Side-chain replacements in a nanobody against a Chitinophaga thioredoxin-like protein

The target was a Chitinophaga protein annotated as a thiol-disulfide isomerase or thioredoxin. The site lay around the loop leading into its pair of cysteines, where an exposed tryptophan sat among charged side chains from nearby helices and strands. The binder was a nanobody of 125 residues. Nothing was tested at the bench, and all structures and effects on binding were computed predictions.

Target sequence: MNRNFILRLVFIMAGIASASWTYGQHSPTDTATLIHPGDQAPAVTFETAPGKTTTFADYRGKIVFINFFATWCGPCRAEMPSLNERVWLAHKDDPRFVFLAFGREHNWTEVNEFKGKIKVDFPLLPDMKRNVFGKFATAYIPRNVILDENGKVIWESSGFQPEEFEKMIQLLNEKLQKKA

Starting nanobody: EVQLVESGGGLVQPGGSLRLSCAASGFTDKYAMWSWVRQAPGKGLEWIGRITYFGGTSYNPSLKSLVTISRDNSKNTLYLQMNSLRAEDTATYYCARPSDDGYDDSGGDLQGAYWGQGTTVTVSS

Here is the predicted structure of the unmutated complex.
């Protein structure tokens, strides 16, 4: 019986301004990923509070960090302290920054109870029927996606790999420091 | 040393009810999802449903009116309540739980899972 850890992935980063390379986790057989760097954010409606809905288009002009998790996902829980410190607390007061964490196949009750247990400061959102997740992928979490100010995907990754996580953080920080 | 042990199977008359239990030991990830699956004689596996640590359930639509899944986190025990049993519910019933790394699968939820040995339910007059 095998747990399928993310295989060693080599991400070779070139400079963003001159690179033809995409950021993200490299996988030999990544057929589950539906949205890739260069693509526009998908059209989908989601809640940010009970009864309050929005779309990704409403965040034009902002850098949007998107996380997909589940409460039962060990690697998801393992990355959350770093997401809290390196993404949320680092940027939460920047008006150009948005953080959206979707609990795949969870409702409001479950994500709210989980937030109390996992001790993170960022909001956790439901995605009970995979309505949002299913636009980005068919499988595998955690996933992290970054949208630029035009709603274009500039980062996509699955799994939790420390080297890839650092590259993601570097990209996010560059975008927010330079007003790219 | 992880173990899953199902119990509570046996002979029951049509229209009857039965409660199955699954005791877990050796798992370190308390947040793991738990599932029930069954296999009728000569048939493939049929997913029944699952429950999260926080009590969120999802069911096979064809079985939703017949079953209720619950869990007691303090006893590390998963339950399947079955009502209005029919002859076609005769099967071996298994509980399944993902490994401690919490790896997500492609929506099947059972790749890399630990399974118990099963408990047999026979619905017959």

Residues are numbered sequentially along each chain, not by an antibody scheme. In the starting model, CDR1 faced target W72, R77 and K117, while CDR2 met target E105 and the helix bearing E110. CDR3 reached target W72, R104, Y140 and I141. Each trial was made on the current lead, the best design up to that point, and compared with it.

Trial 1. The D104K variant, altered in CDR3, was predicted to be a worse binder than the starting design, which remained the lead. Binder D104 had formed a salt bridge with target R104 and rested against target W72 and I141. The variant could not be placed reliably, plausibly because lysine brought a positive charge toward the arginine.

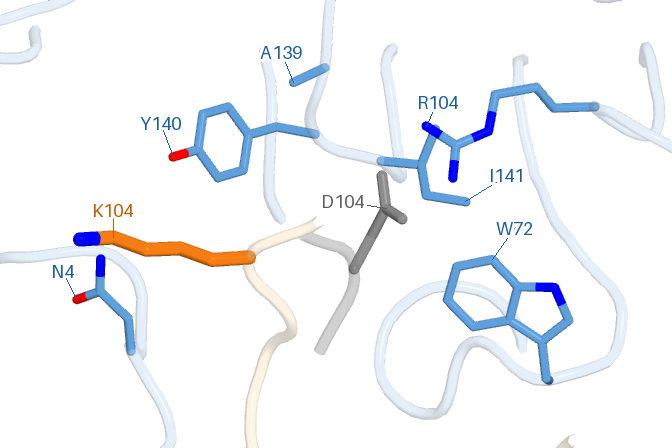
D104K overlaid on the earlier pose near target W72, R104 and I141, with the old side chain gray, the new one orange and target residues blue. Only one of the repeated predictions is pictured each time, with dashes for its possible hydrogen bonds; the description keeps to bonds found in a majority of the models.

Trial 2. The complex with the binder bearing S106G, in CDR3, was modelled as tighter, and this variant became the current lead. Serine had made no lasting contact, and glycine only grazed target R130. The binder shifted, however, bringing its D105 against target Y140. Glycine's backbone freedom may have helped the loop settle.

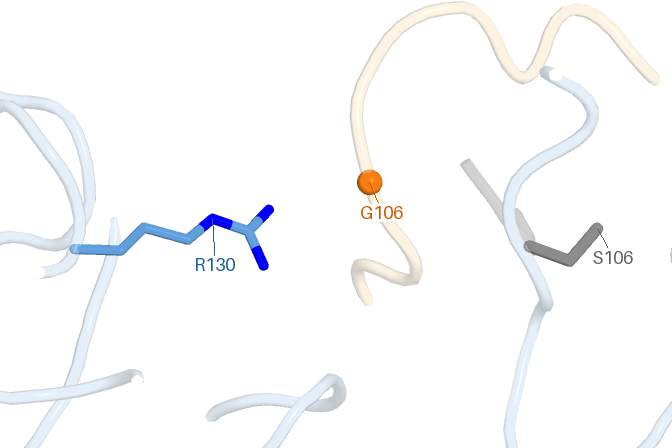
S106G beside target R130.

Trial 3. With D101Y in CDR3, the binder was expected to hold the target about as tightly as before, so the lead was unchanged. The aspartate's salt bridge to target R77 disappeared, the pose moved, and tyrosine found no steady partner. That bridge apparently added little, as is common when water competes for both charges.

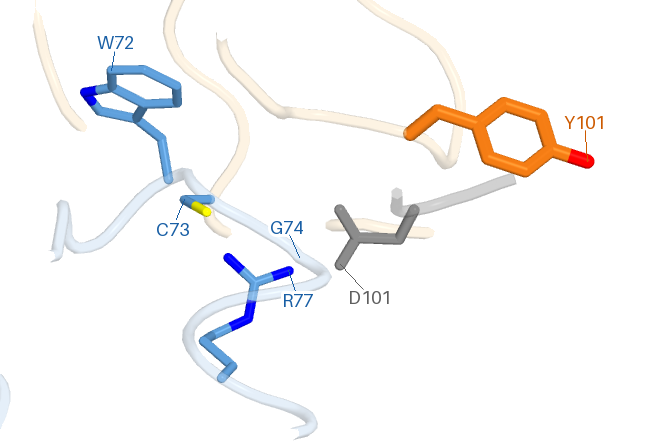
D101Y near target W72, G74 and R77.

Trial 4. The Y31Q variant, altered in CDR1, looked like a far worse binder in the predictions and was set aside. Tyrosine had lain against target R77 and K117, whereas glutamine gave no dependable binding arrangement. An aromatic ring offers long basic side chains a broad face to rest on, which glutamine probably could not supply.

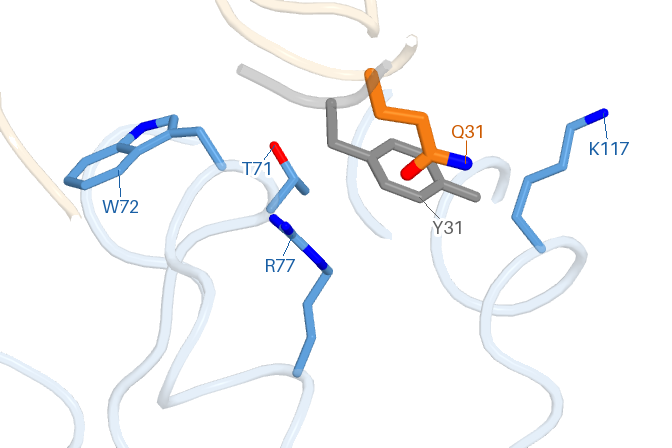
Y31Q overlaid on the earlier pose near target R77 and K117.

Trial 5. The complex carrying G55N and S58I, both in CDR2, was computed to be far tighter, and both replacements were carried forward. Binder G55 had brushed target E110, and asparagine made no steady contact. At position 58, serine had lacked a partner, but isoleucine nestled against target E105 and M128. As the binder moved, its Y31, D104 and D105 lost their packing against target K117, W72 and Y140, respectively. The new nonpolar contact was a plausible source of the gain, although neither replacement was tried alone.

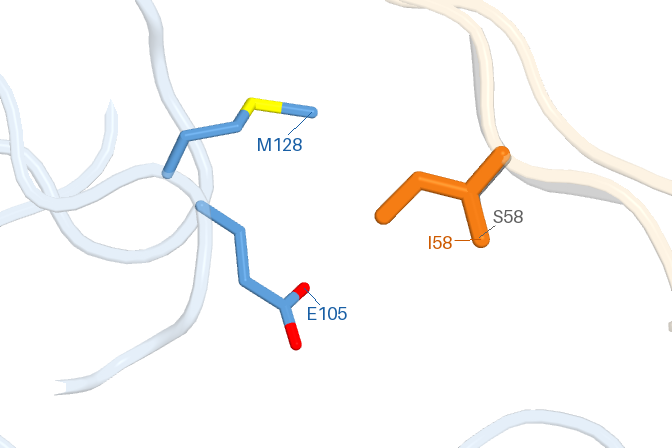
S58I beside target E105 and M128.

Trial 6. With T52S in CDR2 and Y103F in CDR3, the nanobody was predicted to bind far less tightly, and neither was kept. Serine preserved threonine's hydrogen bond to target E110. Tyrosine had leaned on target G159, while phenylalanine, in a shifted pose, only skimmed target W72. The lost methyl group, the lost hydroxyl or both could have been responsible.

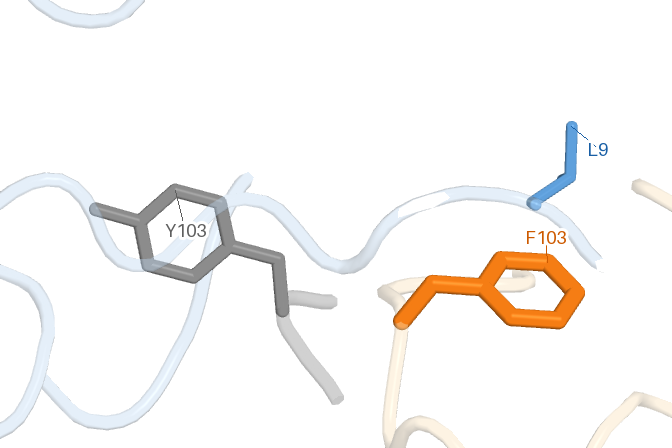
Y103F near target L9.

Trial 7. The R50N variant, altered in CDR2, was modelled as a far worse binder and was dropped. Binder R50 made only marginal contact with target E105 in the current lead, yet with asparagine no clear pose emerged. So light a contact hardly explained the loss, but the pair had formed a salt bridge in the starting design, suggesting that arginine's reach and charge mattered.

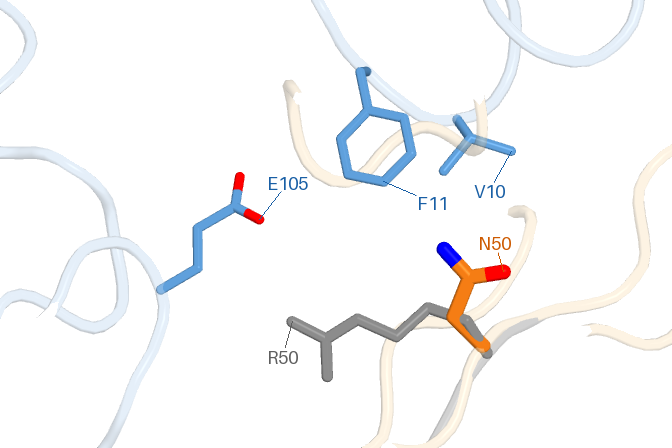
R50N overlaid on the earlier pose near target V10, F11 and E105.

Trial 8. The complex carrying D29Y in CDR1 and G107M in CDR3 was expected to be far looser, and the lead stood. Binder D29 had formed a salt bridge with target R77, while binder G107 had no regular partner. The variant's position on the target was uncertain. Losing the charge pair was one possible cause, but replacing a flexible glycine could also have disturbed CDR3.

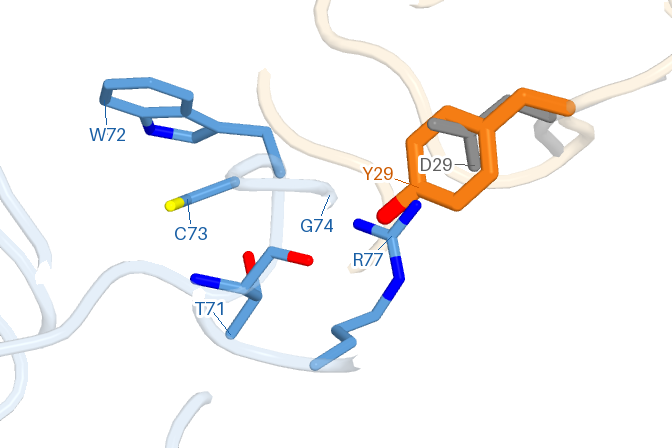
D29Y overlaid on the earlier pose near target W72 and R77.

Trial 9. With G56A in CDR2 and Y103L in CDR3, computed binding was far weaker, and the pair was discarded. Binder G56 had lightly touched target E110, and binder Y103 had rested on target G159. No trustworthy pose remained to reveal new contacts, and the effects of the two replacements could not be separated.

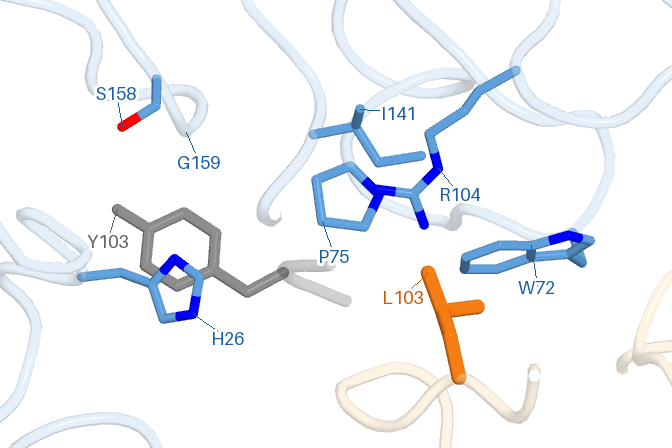
Y103L overlaid on the earlier pose near target W72, P75 and G159.

Trial 10. The G106Y variant looked like a worse binder in the model, so glycine stayed in CDR3. A faint contact with target W72 gave way to an equally faint one with target M1. In the altered pose, binder Y31 gained packing against target T71 and F114, but binder T52 lost its hydrogen bond to target E110, and binder F54 left target F114 and K117. Binder K30 also approached the like charge of target K117. Bulk in one loop thus seemed to unsettle the others.

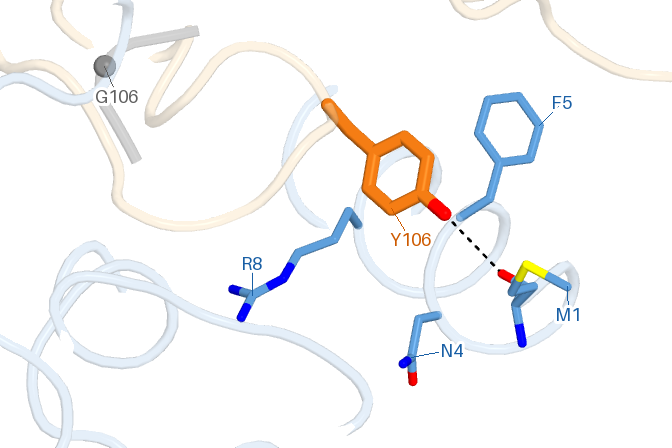
G106Y near target M1, N4, F5 and R8.

Trial 11. The complex with the binder bearing Y103K, in CDR3, was predicted to be tighter, and this variant became the current lead. Where tyrosine had met target G159, lysine lay against target P75, and the accompanying shift let binder D104 pack against target W72 and I141. Lysine's flexible hydrocarbon stem may have suited the proline ring while helping its neighbor seat. An aromatic ring was evidently not required here.

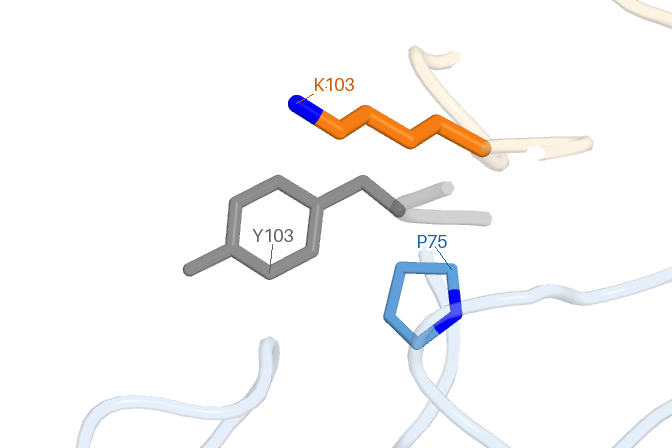
Y103K beside target P75.

Trial 12. With G56Y in CDR2, the binder was expected to grip the target far less tightly, and glycine was retained. It had sat just within reach of target E110, whereas the tyrosine variant found no convincing placement. The position may have lacked room for a side chain or needed a backbone shape that favors glycine. Either reading also fitted the paired trial containing G56A.

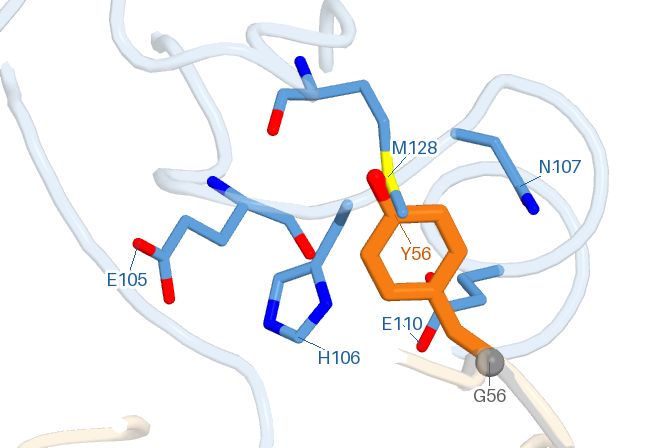
G56Y overlaid on the earlier pose near target H106, N107 and E110.

Trial 13. The D105S variant, altered in CDR3, was computed to be a worse binder and was not adopted. Aspartate had only grazed target Y140, and serine had no steady contact. As the pose changed, binder K103 came away from target P75, and binder D104 lost its packing against target Y140 and its hydrogen bond to that residue's backbone. Binder D105 probably helped to position its neighbors.

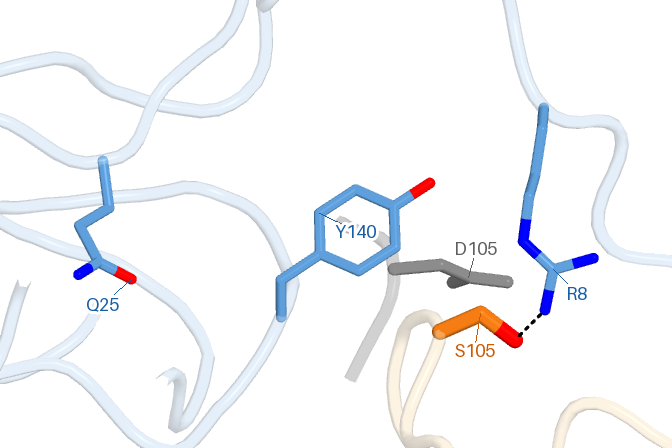
D105S near target R8, Q25 and Y140.

Trial 14. The complex carrying D29E and M33W, both in CDR1, was modelled as far looser, leaving the lead unchanged. Aspartate had paired with target R77 and methionine had pressed against target W72, but the variant had no well-defined pose. Both replacements kept the general chemistry while adding size, so crowding was plausible, though neither could be singled out.

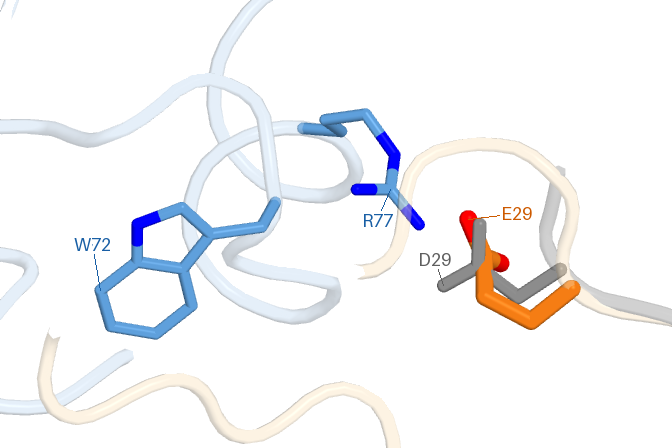
D29E overlaid on the earlier pose near target W72 and R77.

Trial 15. With M33P in CDR1, the nanobody was predicted to bind far less tightly, so methionine stayed. Proline still lay against target W72, but the binder moved and its K103 lost contact with target P75. These contacts explained little of so large a loss. Proline restricts the backbone and lacks an amide hydrogen, so it may have distorted the local structure.

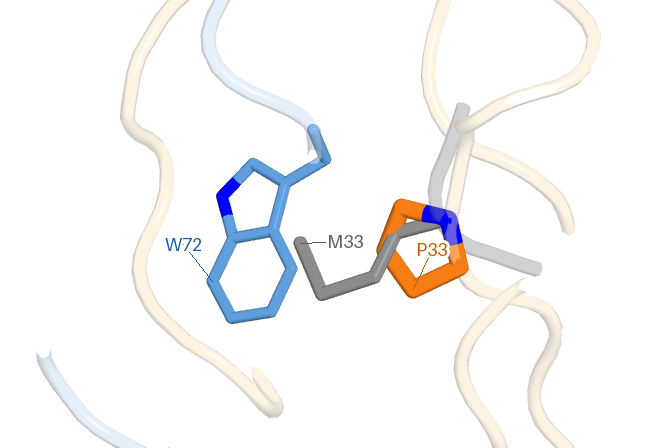
M33P beside target W72.

Trial 16. The G102D variant, altered in CDR3, looked like a worse binder in the predictions and was set aside. Glycine had made a backbone-to-backbone hydrogen bond with target G74. Aspartate merely brushed target W72 and P75, and the shifted binder lost its K103 packing against target P75. Having no side chain probably let glycine bring the two backbones together.

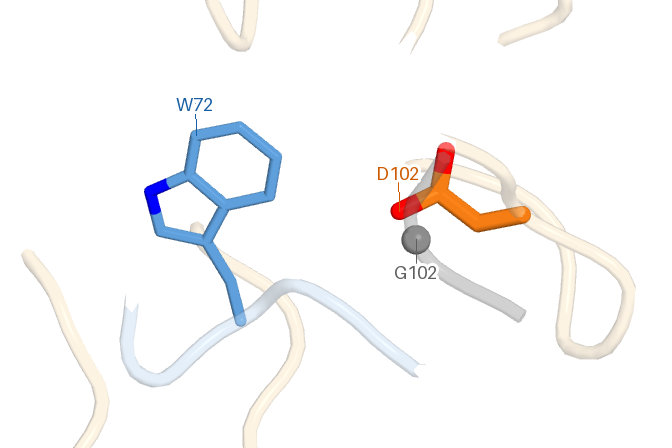
G102D beside target W72.

Trial 17. The complex with the binder bearing D104I, in CDR3, was expected to be looser, and aspartate was kept. It had packed against target W72, Y140 and I141, formed a salt bridge with target R104, and hydrogen-bonded to the backbone of target Y140 and I141. Isoleucine, in a shifted pose, lay against target W72, P75 and I141, while binder K103 parted from target P75. Nonpolar packing apparently could not make up for the polar bonds, and together with D104K this pointed to a preference for negative charge.

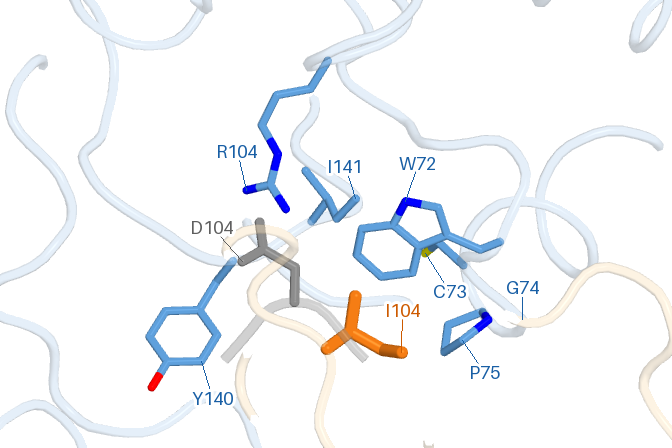
D104I among target W72, P75, R104, Y140 and I141.

The best design overall was the lead from trial 11, carrying G55N, S58I, Y103K and S106G. It was predicted to bind far better than the starting nanobody, and its interface was modelled with confidence.

Final nanobody: EVQLVESGGGLVQPGGSLRLSCAASGFTDKYAMWSWVRQAPGKGLEWIGRITYFNGTIYNPSLKSLVTISRDNSKNTLYLQMNSLRAEDTATYYCARPSDDGKDDGGGDLQGAYWGQGTTVTVSS

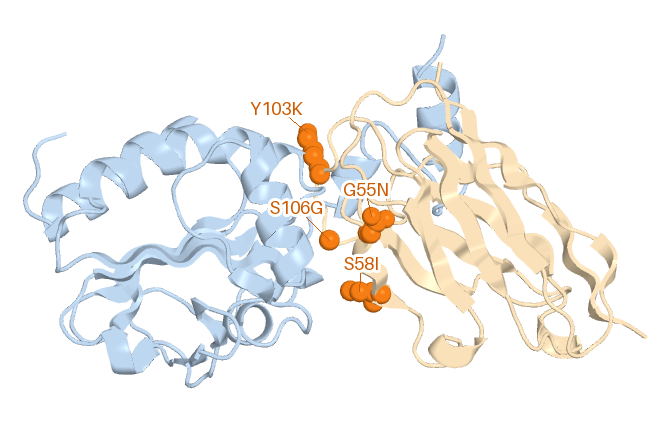
The whole final complex, with the target pale blue, the binder pale orange and side chains that differ from the start as orange spheres.

The predictions favored a binder that met the target's charges with opposite ones: binder D29 with target R77, binder R50 with target E105, and binder D104 with target R104 and the nearby backbone. Around these they favored aromatic or nonpolar packing, with binder Y31 on target R77, binder M33 on target W72, and binder I58, introduced together with N55, on target E105 and M128. Binder T52 hydrogen-bonded to target E110, and binder F54 covered that helix, although the former was never changed alone and the latter was never varied.

In the binder's CDR3, the models preferred glycine at 102 for a backbone bond to target G74, lysine at 103 against target P75, a supporting aspartate at 105 and glycine at 106. They argued against adding bulk at binder positions 56, 102 and 106, placing proline at 33, removing the ring at 31, or giving up the charges at 50 and 104.